Q: What chemical problem does this site pose?

A: The target, an Alphaproteobacteria protein containing a polymerase nucleotidyl transferase domain, presents hydrophobic side chains interspersed with acidic ones. A binder has to cover the greasy surface without stranding carboxylates away from water or hydrogen-bond partners. Every structure and mutational effect here is inferred from computation, not measured.

Q: The target sequence is: MTSRLAPVLDELRRAAPDLQRRGIVHAGVFGSVARGDERPDSDIDIVIEYDVERIGDILDLVTVADAIGGMVRRRLPGSRVDVADACMLRPPVRAAVQRDAVYAF

The starting nanobody, numbered sequentially rather than by an antibody scheme, is: EVQLVESGGGLVQTGGSLRLSCTASGSISSLPAMGWYRQVPGTQYELVAGIFGNGYTKYEDSVKGRFTISRDNAKNTLYLQMNSLKPEDTGMYYCAGVRIPGASDSWGQGTQVTVSS

Here is the predicted structure of the unmutated complex.
Amino acid sequence: MTSRLAPVLDELRRAAPDLQRRGIVHAGVFGSVARGDERPDSDIDIVIEYDVERIGDILDLVTVADAIGGMVRRRLPGSRVDVADACMLRPPVRAAVQRDAVYAF
Amino acid sequence: EVQLVESGGGLVQTGGSLRLSCTASGSISSLPAMGWYRQVPGTQYELVAGIFGNGYTKYEDSVKGRFTISRDNAKNTLYLQMNSLKPEDTGMYYCAGVRIPGASDSWGQGTQVTVSS
């Protein structure tokens, strides 16, 4: 099984100028894909950090999170993609992100 | 999924005050943003006031200085204090919360605010 980390990072890096204009300051992969121990049915876990001052309408957070999920799924069809907010992580997830995350930008 | 229920709407005279409440069925402390919207008839919902997880607030220009958004995480409740009400503030007010996991939003049923001249 070929790792999905590099394709996901590449997609996020290609989208970085648009995502940054929309208020996303950092985006990365964490979890099993980042560690290199994913199974074929593992979720692709994305973490994002955003600047609230650059977010206009609060619904824009939903729109940008959906766009990130969509671009990754288009690059890797059939994948399940979870997008997480770095500012709102539960403690176990925060620890996993701090330990494992690989950032595209 | 969190369920949201608004209350506190009603009829008030120009210059009066109302406090809207939005009670959630679950914890709001994990929501990255919540807000109050009002519907202009025949158009989309417009954000009146929003609050982010770090406490940063945003307001529509027409309500700045008159309305205050706040939340009480212990009570899972979002508030909108509306002072110096004008007839133009009349409308249906909705509470909304967003989640980044699953890229979804939750909305309440709305509460009517009517400001008489």

Is S30→R/Y56→Q harmful or helpful to the complex? Binder S30 in CDR1 grazes target M88, and Y56 in CDR2 rests on target V52 and E53.

A: Harmful, by prediction. R30 reaches target R90 and binder P32 meets target D85, but Q56 keeps only V52. Losing the ring or bringing two arginines together could be responsible.

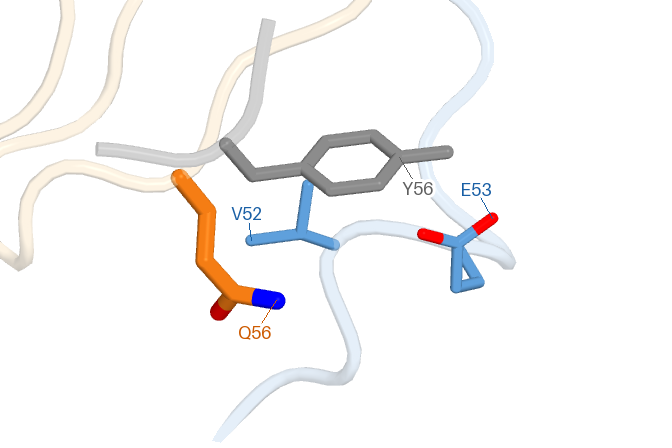
Y56→Q beside target V52 and E53, with the old side chain gray, the new one orange and target residues blue. Dashes in these pictures mark polar contacts in a single prediction; a bond that most other predictions lack is treated as absent in the text.

Q: CDR3's P101 brushes target V83. Does P101→S make a better or a worse binder?

A: A better predicted binder, and it becomes the working design. S101 hydrogen-bonds to target D82, and binder K58 gains contact with target I55. Serine probably helps by offering the carboxylate a donor, which proline lacks.

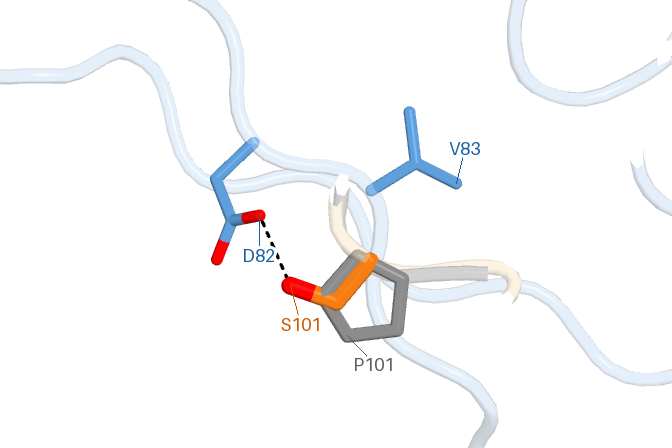
P101→S with target D82 and V83.

Q: Does Y56→R/S104→G do anything to binding? Y56 lies on target V52 and E53, while CDR3's S104 skims target V62.

A: Yes, it greatly weakens predicted binding. R56 keeps V52 and forms a salt bridge with E53, and G104 still skims V62. However, binder I100 loses target L61, and A103 loses target A65 and D66. Glycine may loosen CDR3, though neither mutation is isolated.

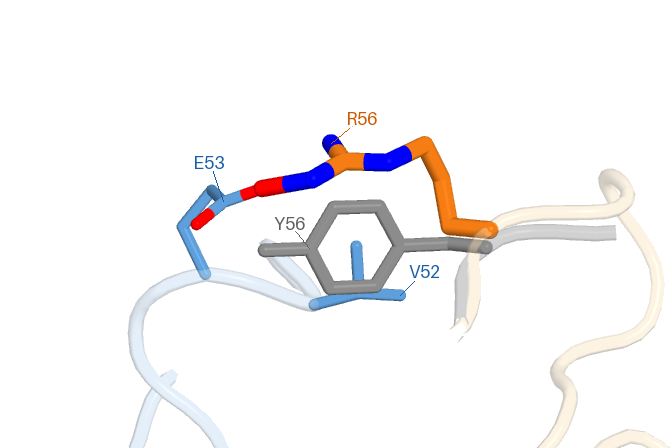
Y56→R with target V52 and E53.

Q: D105 in CDR3 sits against target L59. Does D105→N weaken or strengthen the grip?

A: It sharply weakens the modelled grip. N105 still meets L59, but binder F52, K58 and V98 lose target L61, I55 and V62, respectively. The local contacts don't explain such widespread loosening.

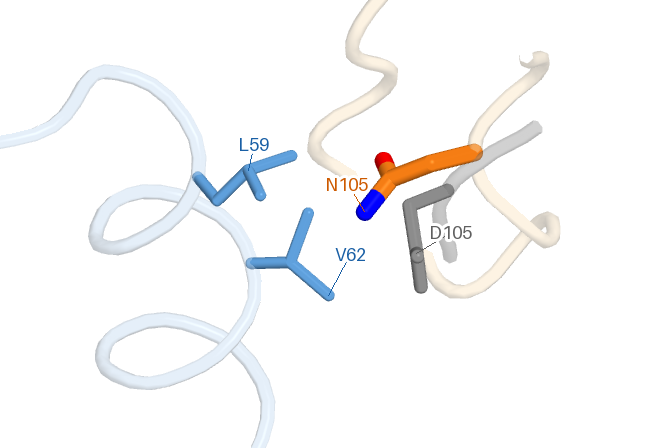
D105→N with target L59 and V62.

Q: CDR2's F52 nestles among target Y50, V52, I55, I58 and L61, and CDR3's V98 meets target I58, L59 and V62. Is F52→Y/V98→I harmful or helpful?

A: Very harmful in the prediction, which yields no reliable arrangement of the complex. Both mutations enlarge side chains on the hydrophobic patch, so crowding or a buried hydroxyl is plausible.

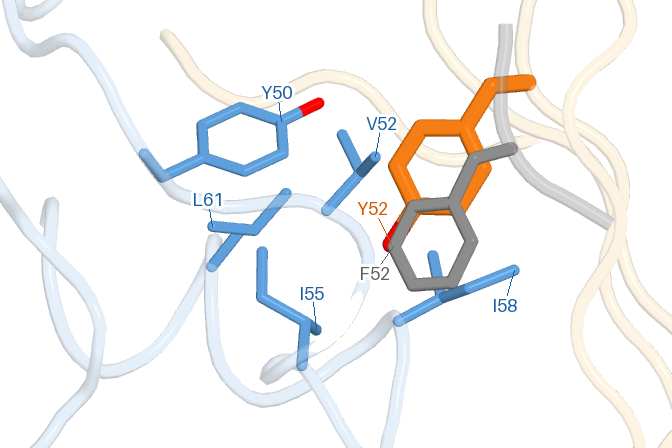
F52→Y with target Y50, V52, I55, I58 and L61.

Q: CDR1's S29 grazes target M88, and CDR3's A103 lies against target A65 and D66. Is the binder better or worse with S29→L/A103→R?

A: Much worse, as computed. L29 remains peripheral. R103 keeps alanine's contacts, adds a salt bridge to D66 and hydrogen-bonds to the target's V81 backbone, but it approaches target R73, and binder F52 loses target L61. Repulsion or bulk may outweigh the new bonds, although L29 could contribute.

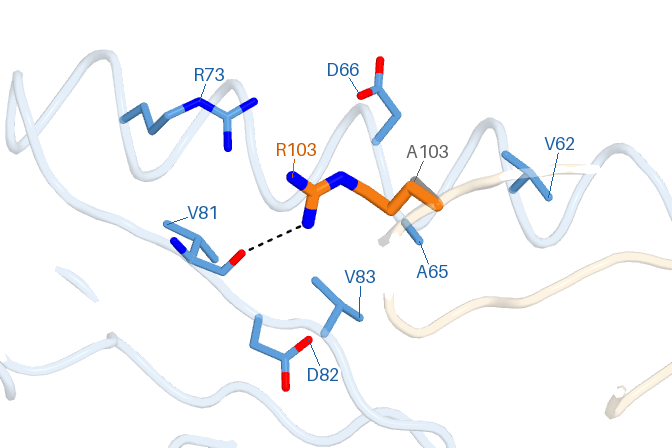
A103→R with target residues including A65, D66, R73 and V81.

Q: Does Y56→R/D105→G change binding at all? The original residues contact target V52 and E53, and target L59, respectively.

A: Yes, predicted binding falls steeply. R56 again keeps V52 and pairs with E53, while G105 leaves L59 and only brushes target V62. Binder K58 loses target I55, and V98 loses target I58. Both designs with R56 also add a CDR3 glycine, so the blame remains unassigned.

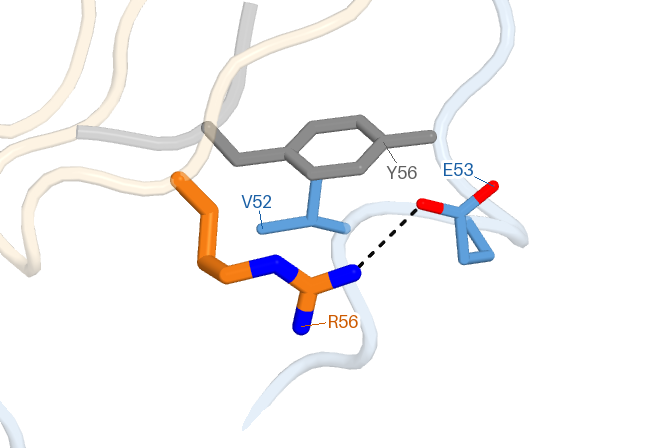
Y56→R beside target V52 and E53.

Q: Does Y56→M alone, replacing the ring on target V52 and E53, weaken or strengthen the grip?

A: It weakens the expected grip. Like glutamine, methionine holds V52 but drops E53. Tyrosine's broad ring seems to cover this helical surface better than a flexible chain.

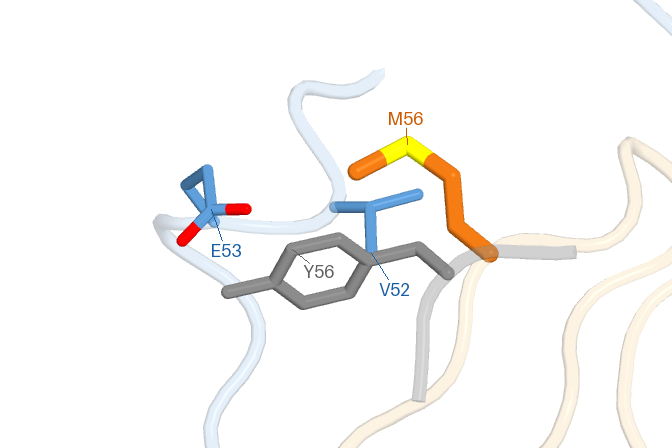
Y56→M with target V52 and E53.

Q: Is F52→D/S104→A harmful or helpful? F52 occupies the hydrophobic patch around target I58, and S104 lightly contacts target V62.

A: Severely harmful, by prediction, with no dependable pose. Replacing a ring with a carboxylate among hydrophobic residues is the likelier cause, though A104 isn't tested separately.

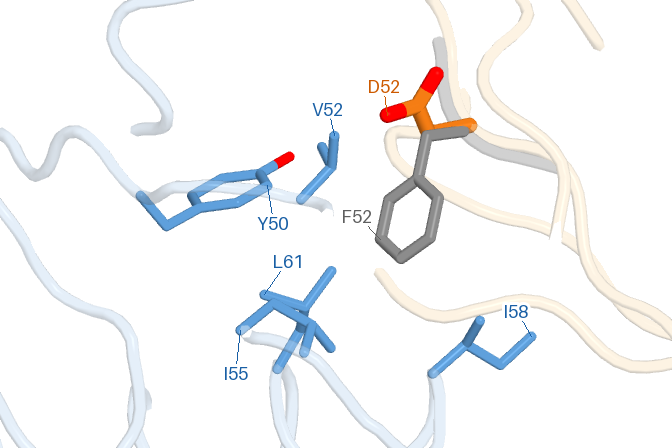
F52→D laid onto the earlier design's pose, with target Y50, V52, I55, I58 and L61.

Q: K58 in CDR2 hydrogen-bonds to the target's I55 backbone and lies against I55 and G56. Does K58→H give a better or a worse binder?

A: A far worse predicted binder, whose placement on the target is uncertain. A short, rigid imidazole may fit this target loop poorly, but there are no trustworthy contacts to confirm that.

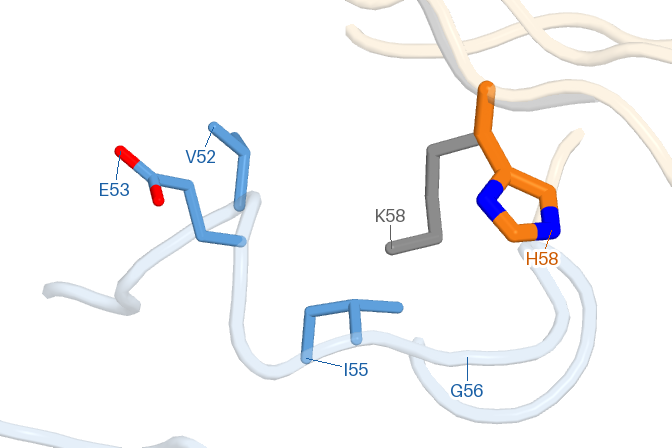
K58→H laid onto the earlier design's pose, with target V52, E53, I55 and G56.

Q: Binder G35, in CDR1, is just within reach of target I58. Does G35→D do anything to binding?

A: Yes, it drastically weakens computed binding, and no convincing complex emerges. Glycine probably leaves room for target I58, where aspartate would insert both bulk and charge.

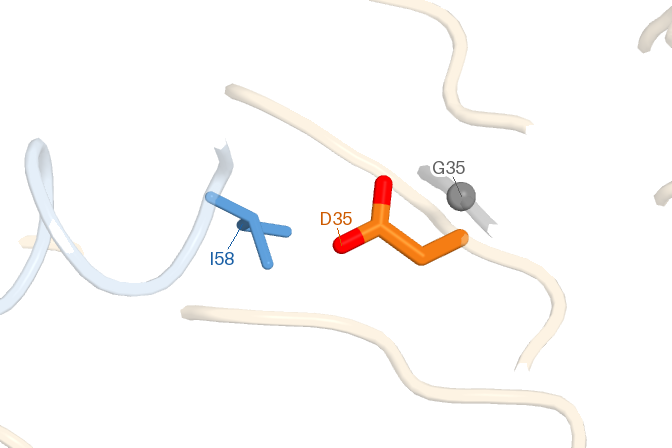
G35→D with target I58.

Q: CDR1's P32 makes glancing contact with target Y50, L61, D85 and M88. Does P32→N weaken or strengthen the grip?

A: It strengthens the predicted grip and joins S101 in the working design. N32 hydrogen-bonds to D85 and rests on M88, while binder V98 gains target L61. Again, replacing proline with a donor beside an aspartate seems to pay.

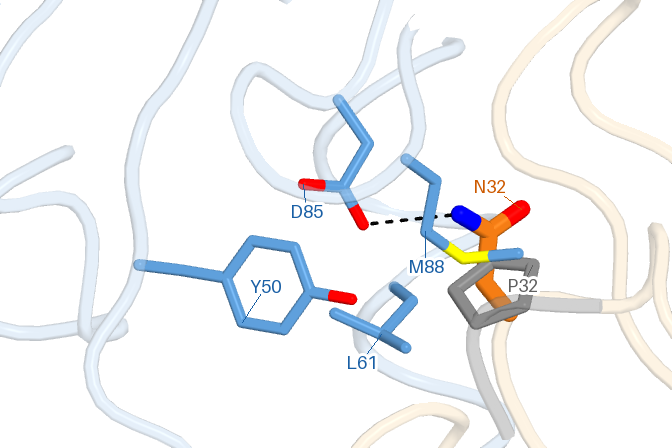
P32→N with target Y50, L61, D85 and M88.

Q: Is F52→W harmful or helpful, given that F52 contacts target Y50, V52, I55, I58 and L61?

A: Harmful in the model. W52 retains Y50, V52 and I58 but loses I55 and L61. Binder L47 also loses target I58, and K58 loses target G56. The larger ring probably sits less deeply and displaces its neighbours.

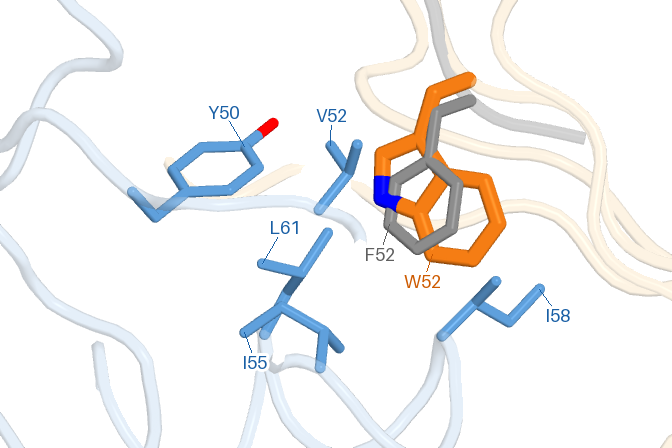
F52→W with target Y50, V52, I55, I58 and L61.

Q: Does D105→A, shortening the side chain on target L59, make a better or a worse binder?

A: Neither; predicted binding stays comparable, and the working design keeps D105. A105 only brushes target L59 and V62. The charge therefore seems dispensable here, which leaves asparagine's poor showing unexplained.

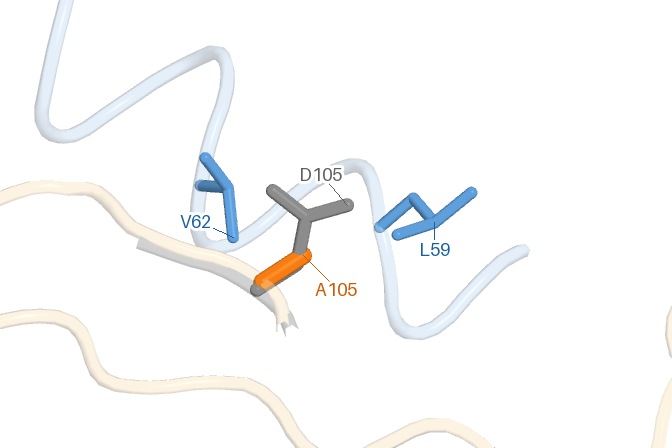
D105→A with target L59 and V62.

Q: K58 currently bonds to the target's I55 backbone and touches G56. Does K58→S affect binding?

A: Yes, it weakens it in the prediction. S58 makes no consistent target contact. Binder I100 gains target A65, but V98 loses target L61. Serine is probably too short to reach the loop.

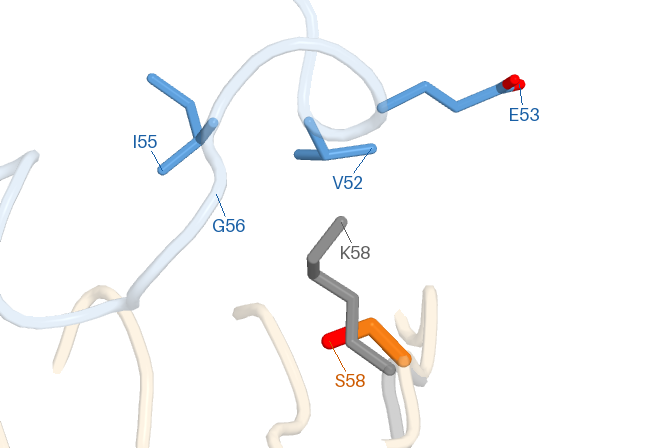
K58→S with target V52, E53, I55 and G56.

Q: Does F52→W/V98→F weaken or strengthen the grip? F52 sits in its patch by target Y50 and I55, and V98 contacts target I58, L59, L61 and V62.

A: It weakens the computed grip greatly. W52 again loses I55 and L61, and F98 loses L61 too. Binder K58 trades packing on target G56 for a backbone hydrogen bond there, while Y37 loses target I58 and A103 loses target A65. Since W52 alone costs less, F98 probably adds crowding.

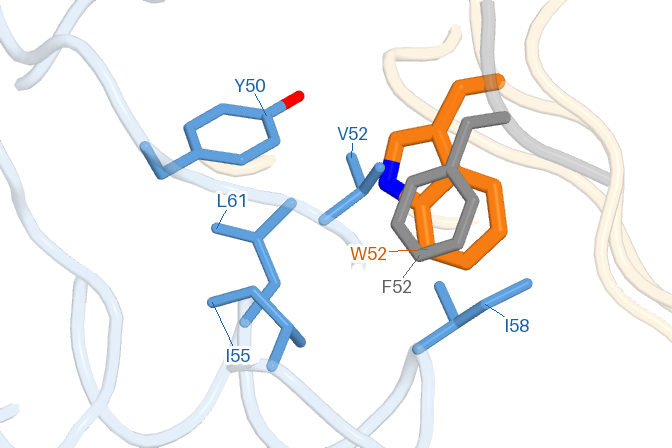
F52→W amid target Y50, V52, I55, I58 and L61.

Q: CDR2's G53 has no lasting target contact, and K58 holds the target's I55 backbone and G56. Is G53→H/K58→I harmful or helpful?

A: Helpful, by prediction, and both mutations enter the working design. H53 reaches target M88, while binder I58 rests on target G56 without lysine's hydrogen bond. Binder Y37 loses packing on target D57, and L47 on target I58. Added coverage of M88 or nonpolar packing on G56 could explain the gain; neither is isolated.

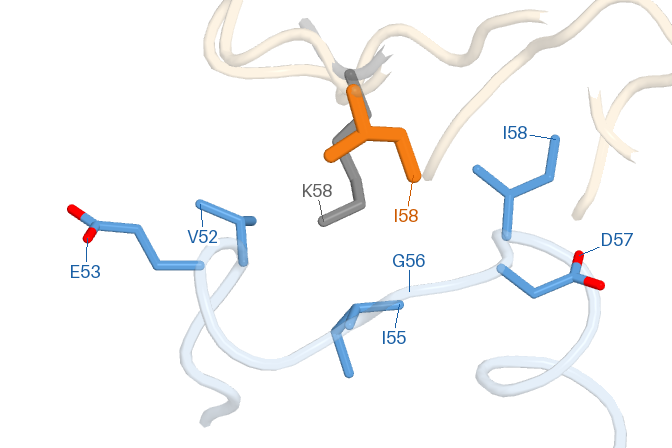
K58→I with target residues including I55, G56, D57 and I58.

Q: Which design is best overall?

A: That one, carrying P32→N/G53→H/K58→I/P101→S. It is predicted to bind far better than the start, with a confidently modelled interface.

Its sequence is: EVQLVESGGGLVQTGGSLRLSCTASGSISSLNAMGWYRQVPGTQYELVAGIFHNGYTIYEDSVKGRFTISRDNAKNTLYLQMNSLKPEDTGMYYCAGVRISGASDSWGQGTQVTVSS

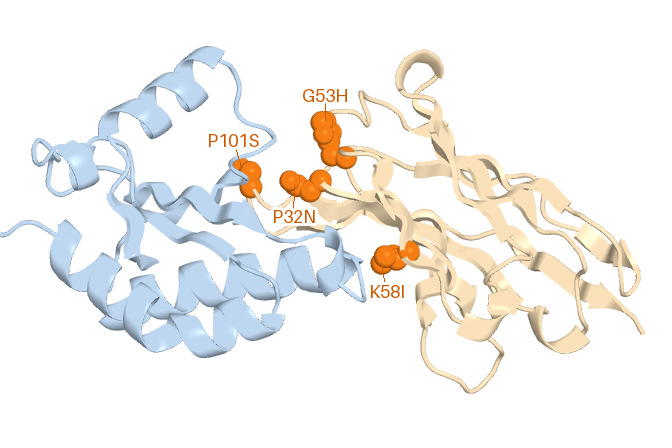
The final complex, with the target pale blue, the binder pale orange and side chains that differ from the start as orange spheres.

Q: What does this target want from a binder?

A: The predictions favor closely fitted hydrophobic side chains at the centre. Binder F52 and V98 cover the patch around target I58, with G35 leaving room, and Y56 lays its ring across target V52 and E53. Never varied, but also carrying contacts, are binder I100 on the target's strands, Y37 bonding to target D57, and W107 on target L59.

Around that centre, they favor small neutral donors near target aspartates, as with binder N32 at D85 and S101, which bonds to D82 when introduced. H53 on target M88 and binder I58 on target G56 are favored as a pair.

They disfavor larger residues at binder 52 and probably 98, aspartate at 35, methionine at 56, histidine or serine at 58, and asparagine at 105. Designs adding arginines at 56 or 103 fare badly despite their salt bridges, always alongside another mutation, so a new charge pair is no reason to give up existing packing.